# Mutating a minibinder against an acyl-CoA thioester hydrolase

The target is an acyl-CoA thioester hydrolase from Alphaproteobacteria.

Target sequence: MTVRQPAPFRSDLMALEPEWIDYNGHLNLAYYHVLFDRGIDGLFDAVGLGEAYRASRGMTTYSVETHVCYLREVPPGSLVRVTAQIVGLDAKRLHVFQEMFHEDGWRAATLEGLSLSIDQRGDRPRAAPFPDDVYQRIAAMAAEHARLPRPDRMGRRIPLVQA

Starting binder: GPTLEERVADLAARNPELSSSEARRQVREELGFDPELDAKLNKLGKIREADVTATFRRDTVELKVTDMETGETVTVELPTAELRAARARLDAQ

Predicted complex (target, then binder):
Amino acid sequence: MTVRQPAPFRSDLMALEPEWIDYNGHLNLAYYHVLFDRGIDGLFDAVGLGEAYRASRGMTTYSVETHVCYLREVPPGSLVRVTAQIVGLDAKRLHVFQEMFHEDGWRAATLEGLSLSIDQRGDRPRAAPFPDDVYQRIAAMAAEHARLPRPDRMGRRIPLVQA
Amino acid sequence: GPTLEERVADLAARNPELSSSEARRQVREELGFDPELDAKLNKLGKIREADVTATFRRDTVELKVTDMETGETVTVELPTAELRAARARLDAQ
């Protein structure tokens, strides 16, 4: 028996590359997006949306809309961590709220993202429902995350996705 | 070899008329980074809130960044292969 508190998905600490520092000496804004993208890989792996899914099923997810708040500059040499909370899910859309934390605990940025399930088989990519087994894994994680507080910066530009 | 940050500090120390920003620009150009891409990326630096559209391709990612305060959009394309190649060049120095 395990006592488990609800928690968002949490990445490992990630280092900044030196080349990501802008002319003003801080993490360039574009590379926040790279870190958010890398930081959600573990969530995708956990629900079956990772590299094996793309390779074996000819399907992927596209990030089709994101809204980012840049709250605090991240200095060179920092480590950061990303959290991710599923805040919406339907047959073909996944709605996630992410936060980036500096290793010292302060929040550097937030990202609200909408991803679309894509079938890459055939001659053109097209929107398609998540396969049932993958959908059920996503839905299980989403149910766990529903026990968490609603993110404070959610809903600024992206409408809530409802099943 | 010396890190990018150490190279910037050294260039700035030897050339007190240069701002830290200009020293970094020169060091990055010397290391083979694309100055046109860098200039676009640097324009993003004051944005506090943005809508971002990311399009991932096999060897690039395109970011369309719309500043929510000004409504201005900047599009940058980050080459994933060139990011790896730039890292390899940096590591070799």

All structures and binding effects here are a model's predictions, presumably reasonable but never measured.

## Helix 2 and strand 2

Problem 1. With the starting binder as the template, what does valine in place of Arg24, in helix 2, do?

Solution. The variant is expected to be a weaker binder. Arg24 touches target Ile21 and Tyr23 and hydrogen-bonds to the target's Asp22 backbone. Valine, short and nonpolar, keeps only Tyr23, and binder Asn42 also loses its hydrogen bond to that residue. Reach and a hydrogen-bond donor seem to matter here.

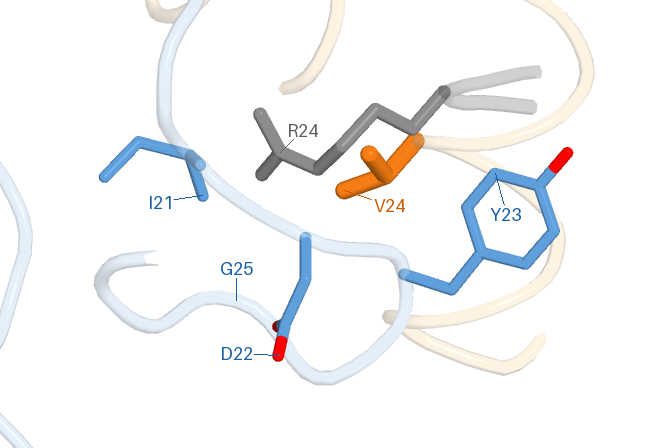
Valine (orange) in place of Arg24 (gray), with target Ile21, Asp22 and Tyr23 (blue). The close-ups each come from a single predicted structure, whose polar contacts are dashed; the text counts only contacts that most of the models share.

Problem 2. What about threonine in place of Leu63, on strand 2?

Solution. This is a large predicted loss. Leu63 rests against helical target residues Ala30 and His33, whereas the variant cannot be placed reliably. Smaller, polar threonine probably leaves that patch poorly filled.

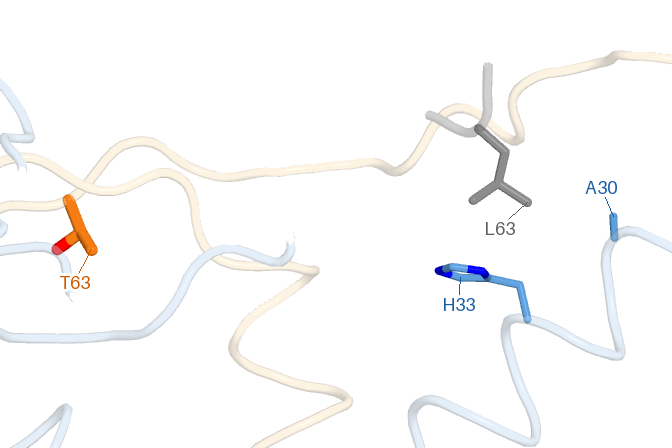
Threonine in place of Leu63, overlaid on the template's pose by target Ala30 and His33.

## Strand 1 and its surroundings

Problem 3. How does strand 1 take glutamate in place of Asp51 and phenylalanine in place of Val52?

Solution. Weaker binding is expected. Asp51 hydrogen-bonds to target His67 and pairs with Arg157, while Glu51 pairs with Arg156 instead. The backbone bond of binder residue 52 moves from target Thr66 to Val68, and that of Ala50 moves to target Tyr70. The paired strands apparently slip by two residues, though either mutation could be responsible.

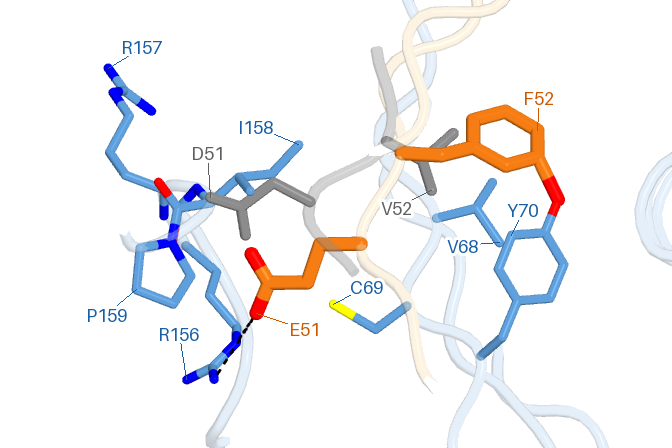
Glutamate in place of Asp51 and phenylalanine in place of Val52, near target Val68, Cys69 and Arg156.

Problem 4. What follows from alanine in place of Leu4 (helix 1) and isoleucine in place of Arg48 (just before strand 1)?

Solution. A much weaker binder is expected, with no dependable docking. In the template, Leu4 touches target Pro18 and Arg48 bonds backbone to backbone with target Tyr70. Alanine offers less surface and branched isoleucine may strain the loop, but their effects cannot be separated.

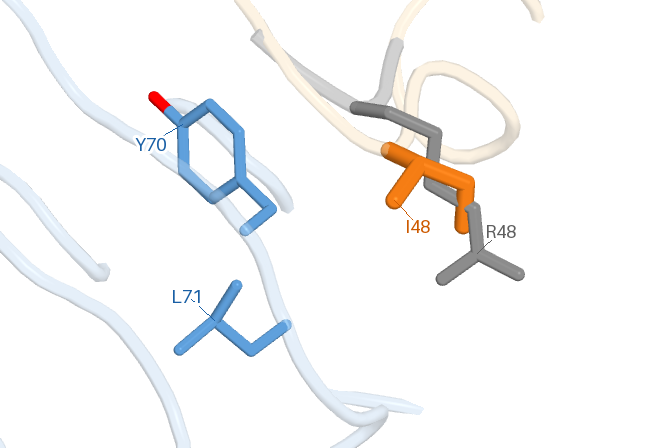
Isoleucine in place of Arg48, beside target Tyr70 and Leu71.

Problem 5. How does serine in place of Glu49, on strand 1, fare?

Solution. The prediction is a loss. Glu49 hydrogen-bonds to target His67, touches Cys69 and forms a salt bridge with Arg156. Serine merely grazes target Tyr70, presumably lacking the length and charge for those partners.

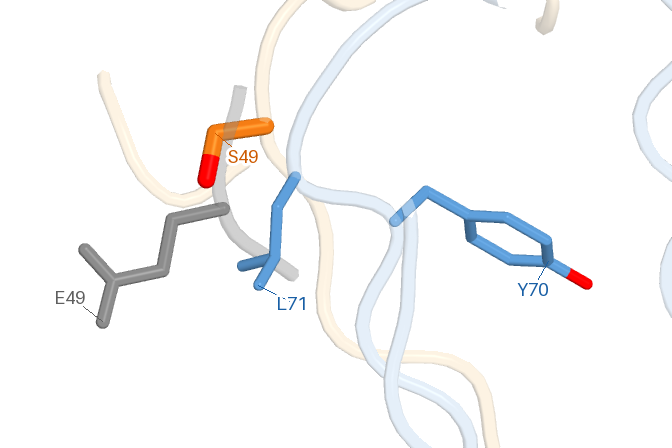
Serine in place of Glu49, near target Tyr70 and Leu71.

Problem 6. What happens with valine in place of Ala50 (strand 1) and glutamate in place of Arg87 (helix 4)?

Solution. The predicted loss is large, and the binding mode becomes uncertain. Ala50 pairs its backbone with target Val68, and Arg87 forms salt bridges with target Glu17 and Glu19. Valine might crowd the strand, or the reversed charge might repel those glutamates.

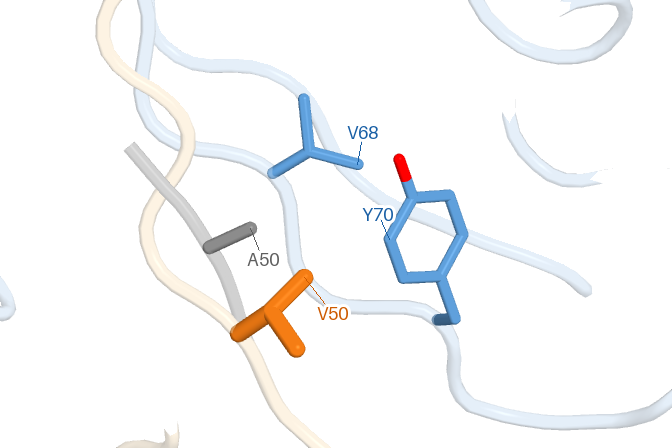
Valine in place of Ala50, near target Val68 and Tyr70.

## The helices and the strand edge

Problem 7. What does tyrosine in place of Leu4, in helix 1, change?

Solution. Predicted binding is about the same, so the template stays. Both side chains touch target Pro18, suggesting room for a ring but no reward for it. Elsewhere, binder Met68 loses contact with target His67.

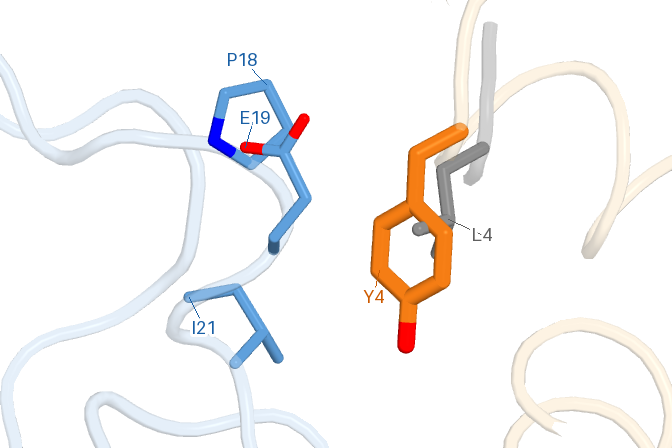
Tyrosine in place of Leu4, by target Pro18, Glu19 and Ile21.

Problem 8. What comes of methionine in place of Leu44 (helix 3) and tyrosine in place of Ala86 (helix 4)?

Solution. The pair brings a predicted gain and becomes the template. Met44 only brushes target Leu29, which Leu44 contacted more fully, and neither residue at binder position 86 has a steady partner. The contacts leave this gain unexplained.

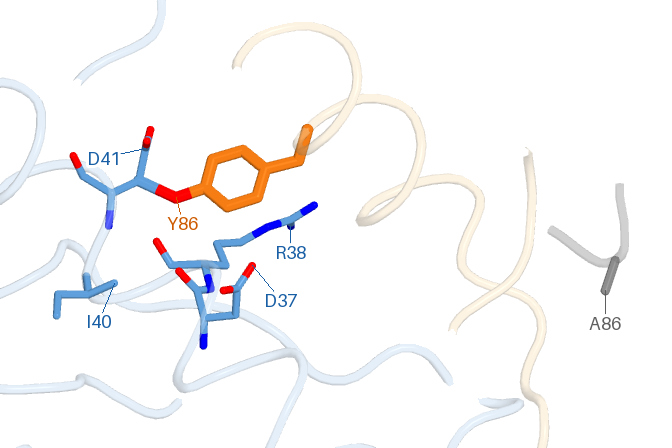
Tyrosine in place of Ala86, with target Asp37, Arg38 and Asp41.

Problem 9. How do leucine in place of Val52 (strand 1) and isoleucine in place of Leu90 (helix 4) fare?

Solution. Far weaker binding is expected, and no convincing complex forms. Val52 nestles against target His33 and Val68, while Leu90 has no lasting contact in this template. Both larger residues tried at 52 accompany predicted losses, suggesting a tight space, although neither is tested alone.

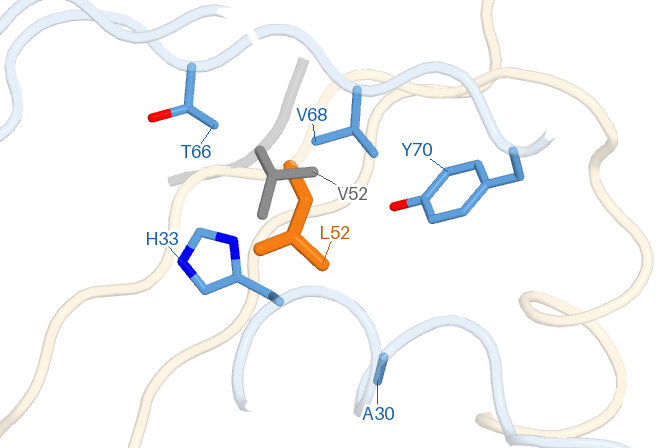
Leucine in place of Val52, overlaid on the template's pose near target His33, Thr66 and Val68.

Problem 10. What about tyrosine in place of Ser21, in helix 2?

Solution. This variant is expected to be a stronger binder and is carried forward. Ser21 touches target Tyr23 and hydrogen-bonds to its backbone. Tyrosine gives up that bond but covers both Tyr23 and Asn24. Broader coverage of this loop plausibly outweighs the bond, and also binder Leu4's lost contact with target Pro18.

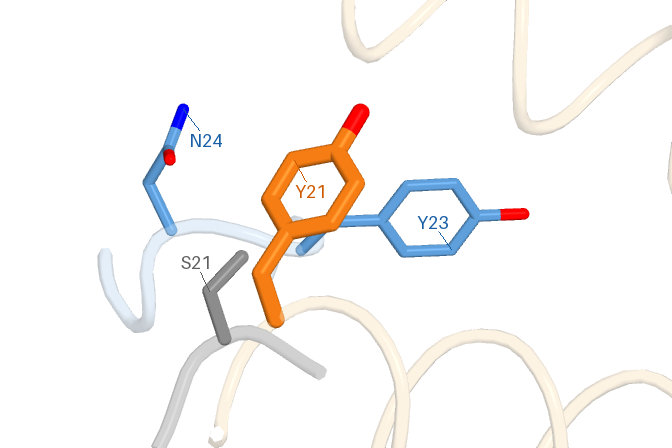
Tyrosine in place of Ser21, against target Tyr23 and Asn24.

## The target's Glu19 and Tyr23 loop and nearby helix

Problem 11. What results from arginine in place of Glu5 (helix 1) and leucine in place of Phe56 (strand 1)?

Solution. A large loss is predicted. Binder residue 5 stays marginal, skimming target Pro76 and Gly77 instead of Ile21. Leu56 loses the contact Phe56 makes with target Asp37. The binder shifts, and its Arg87 lets go of target Glu17. The missing ring may be responsible, but so may the charge reversal.

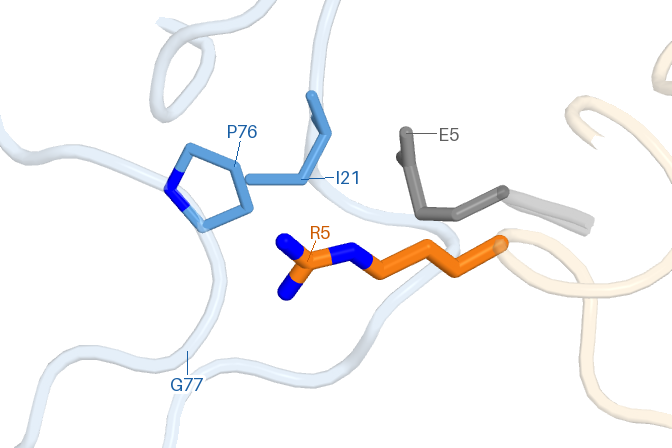
Arginine in place of Glu5, near target Ile21, Pro76 and Gly77.

Problem 12. What do leucine in place of Tyr21 (helix 2) and glutamate in place of Asp51 (strand 1) do?

Solution. The design is expected to be a far weaker binder, and its placement is unresolved. Leucine removes the ring over target Tyr23 and Asn24, while longer glutamate may misalign the hydrogen bond to target His67. Glu51 also features in round 3's predicted loss, again with a companion, so it remains only a suspect.

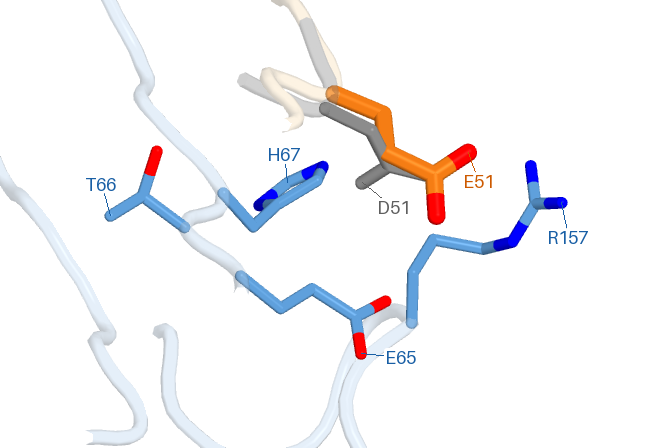
Glutamate in place of Asp51, near target Thr66, His67 and Arg157.

Problem 13. How does tyrosine in place of Phe33, in a binder loop, fare?

Solution. The predicted loss is large. Both rings touch target Glu19, but the binder shifts, and its Arg87 trades salt bridges with target Glu17 and Glu19 for one with Asp41. The added hydroxyl may be hard to accommodate, though the local contact does not show why.

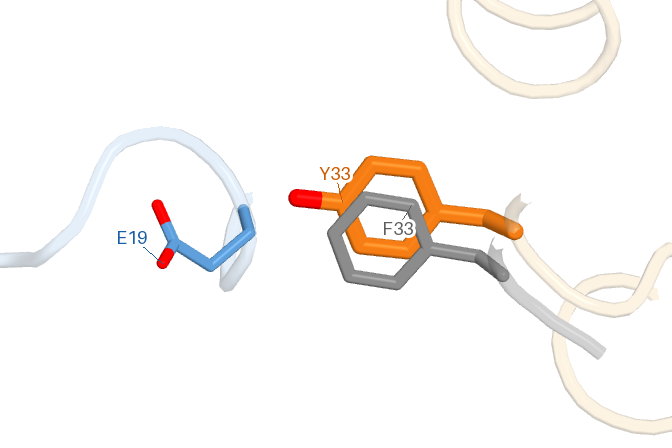
Tyrosine in place of Phe33, beside target Glu19.

Problem 14. What about valine in place of Glu5 (helix 1) and tryptophan in place of Arg25 (helix 2)?

Solution. Much weaker binding is expected, with no trustworthy arrangement of the chains. Glu5 hardly reaches target Ile21, whereas Arg25 lies against target Tyr23. Bulky tryptophan could crowd that site, but Glu5 is also replaced in round 11, so its removal may matter too.

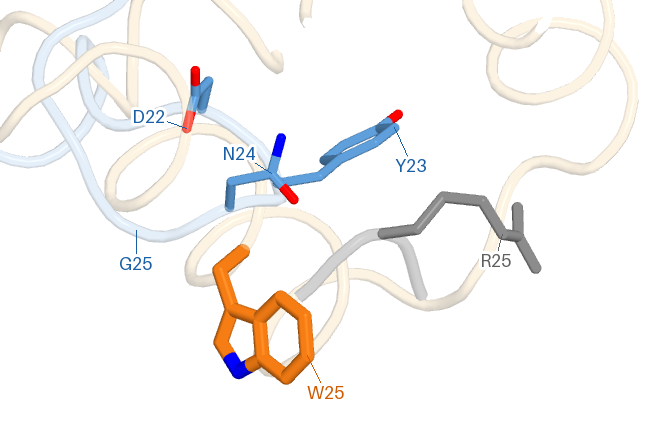
Tryptophan in place of Arg25, overlaid on the template's pose near target Tyr23 and Asn24.

Problem 15. What follows from methionine in place of Leu41 (helix 3) and phenylalanine in place of Leu78 (strand 3)?

Solution. A predicted gain makes this the new template. Met41 drops leucine's backbone hydrogen bond to target Asn28 but still touches it and now reaches Tyr31. Phe78, like leucine, meets target Ala30 and Tyr31. Fuller nonpolar packing around Tyr31, from either or both, may offset binder Arg87's lost salt bridge with target Glu19.

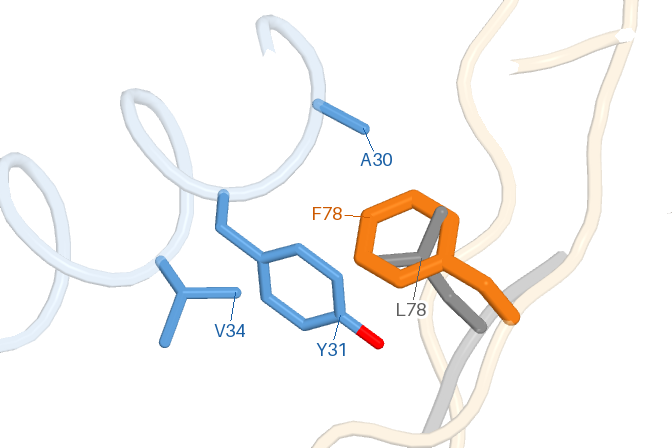
Phenylalanine in place of Leu78, near target Ala30, Tyr31 and Val34.

Problem 16. What does histidine in place of Ala39, in helix 3, do?

Solution. It is expected to give a weaker binder. Both residues only skim target Tyr23, so the ring adds no evident packing. Binder Leu83 loses contact with target Glu19, but the cause is unclear.

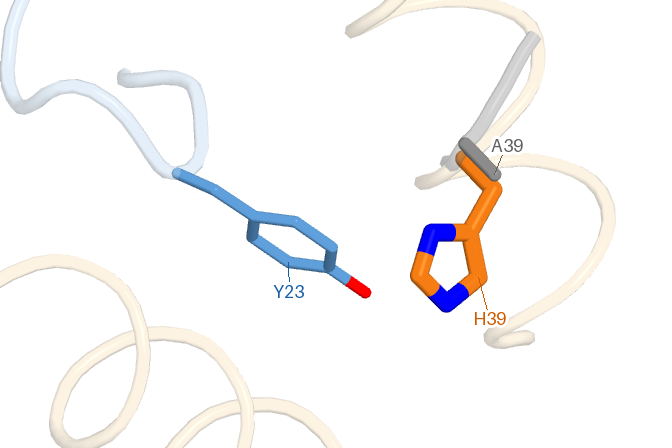
Histidine in place of Ala39, near target Tyr23.

## The whole interface

The best design, from round 15, carries Tyr21, Met41, Met44, Phe78 and Tyr86. It is expected to be a much stronger binder than the start, with a confidently modelled interface.

Final binder: GPTLEERVADLAARNPELSSYEARRQVREELGFDPELDAKMNKMGKIREADVTATFRRDTVELKVTDMETGETVTVEFPTAELRAYRARLDAQ

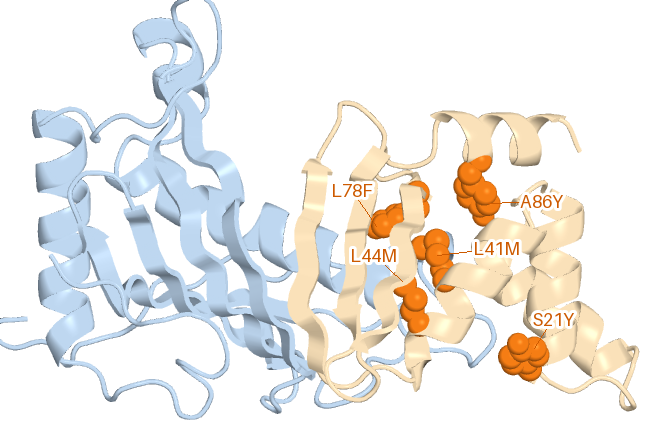
The final complex, with the target pale blue, the binder pale orange and the changed side chains as orange spheres.

The predictions favor a binder whose residues 48, 50 and 52 pair by backbone with target Tyr70, Val68 and Thr66. Compact Ala50 and Val52 appear to suit this strand, with acidic Glu49 and Asp51 facing target His67, Arg156 and Arg157.

At the target's Tyr23 loop, they favor an aromatic ring at binder position 21 and a long hydrogen-bond donor at 24. Over target residues 28 to 33, they favor sizeable nonpolar side chains: Leu63 and, as a pair, Met41 and Phe78.

They disfavor shortening binder Arg24, Glu49 or Leu63, adding a hydroxyl to Phe33, and histidine at 39. Enlarging binder residues 50 to 52, reversing Arg87's charge and replacing Glu5, Arg25 or Phe56 also look risky, though that evidence comes only from paired mutations.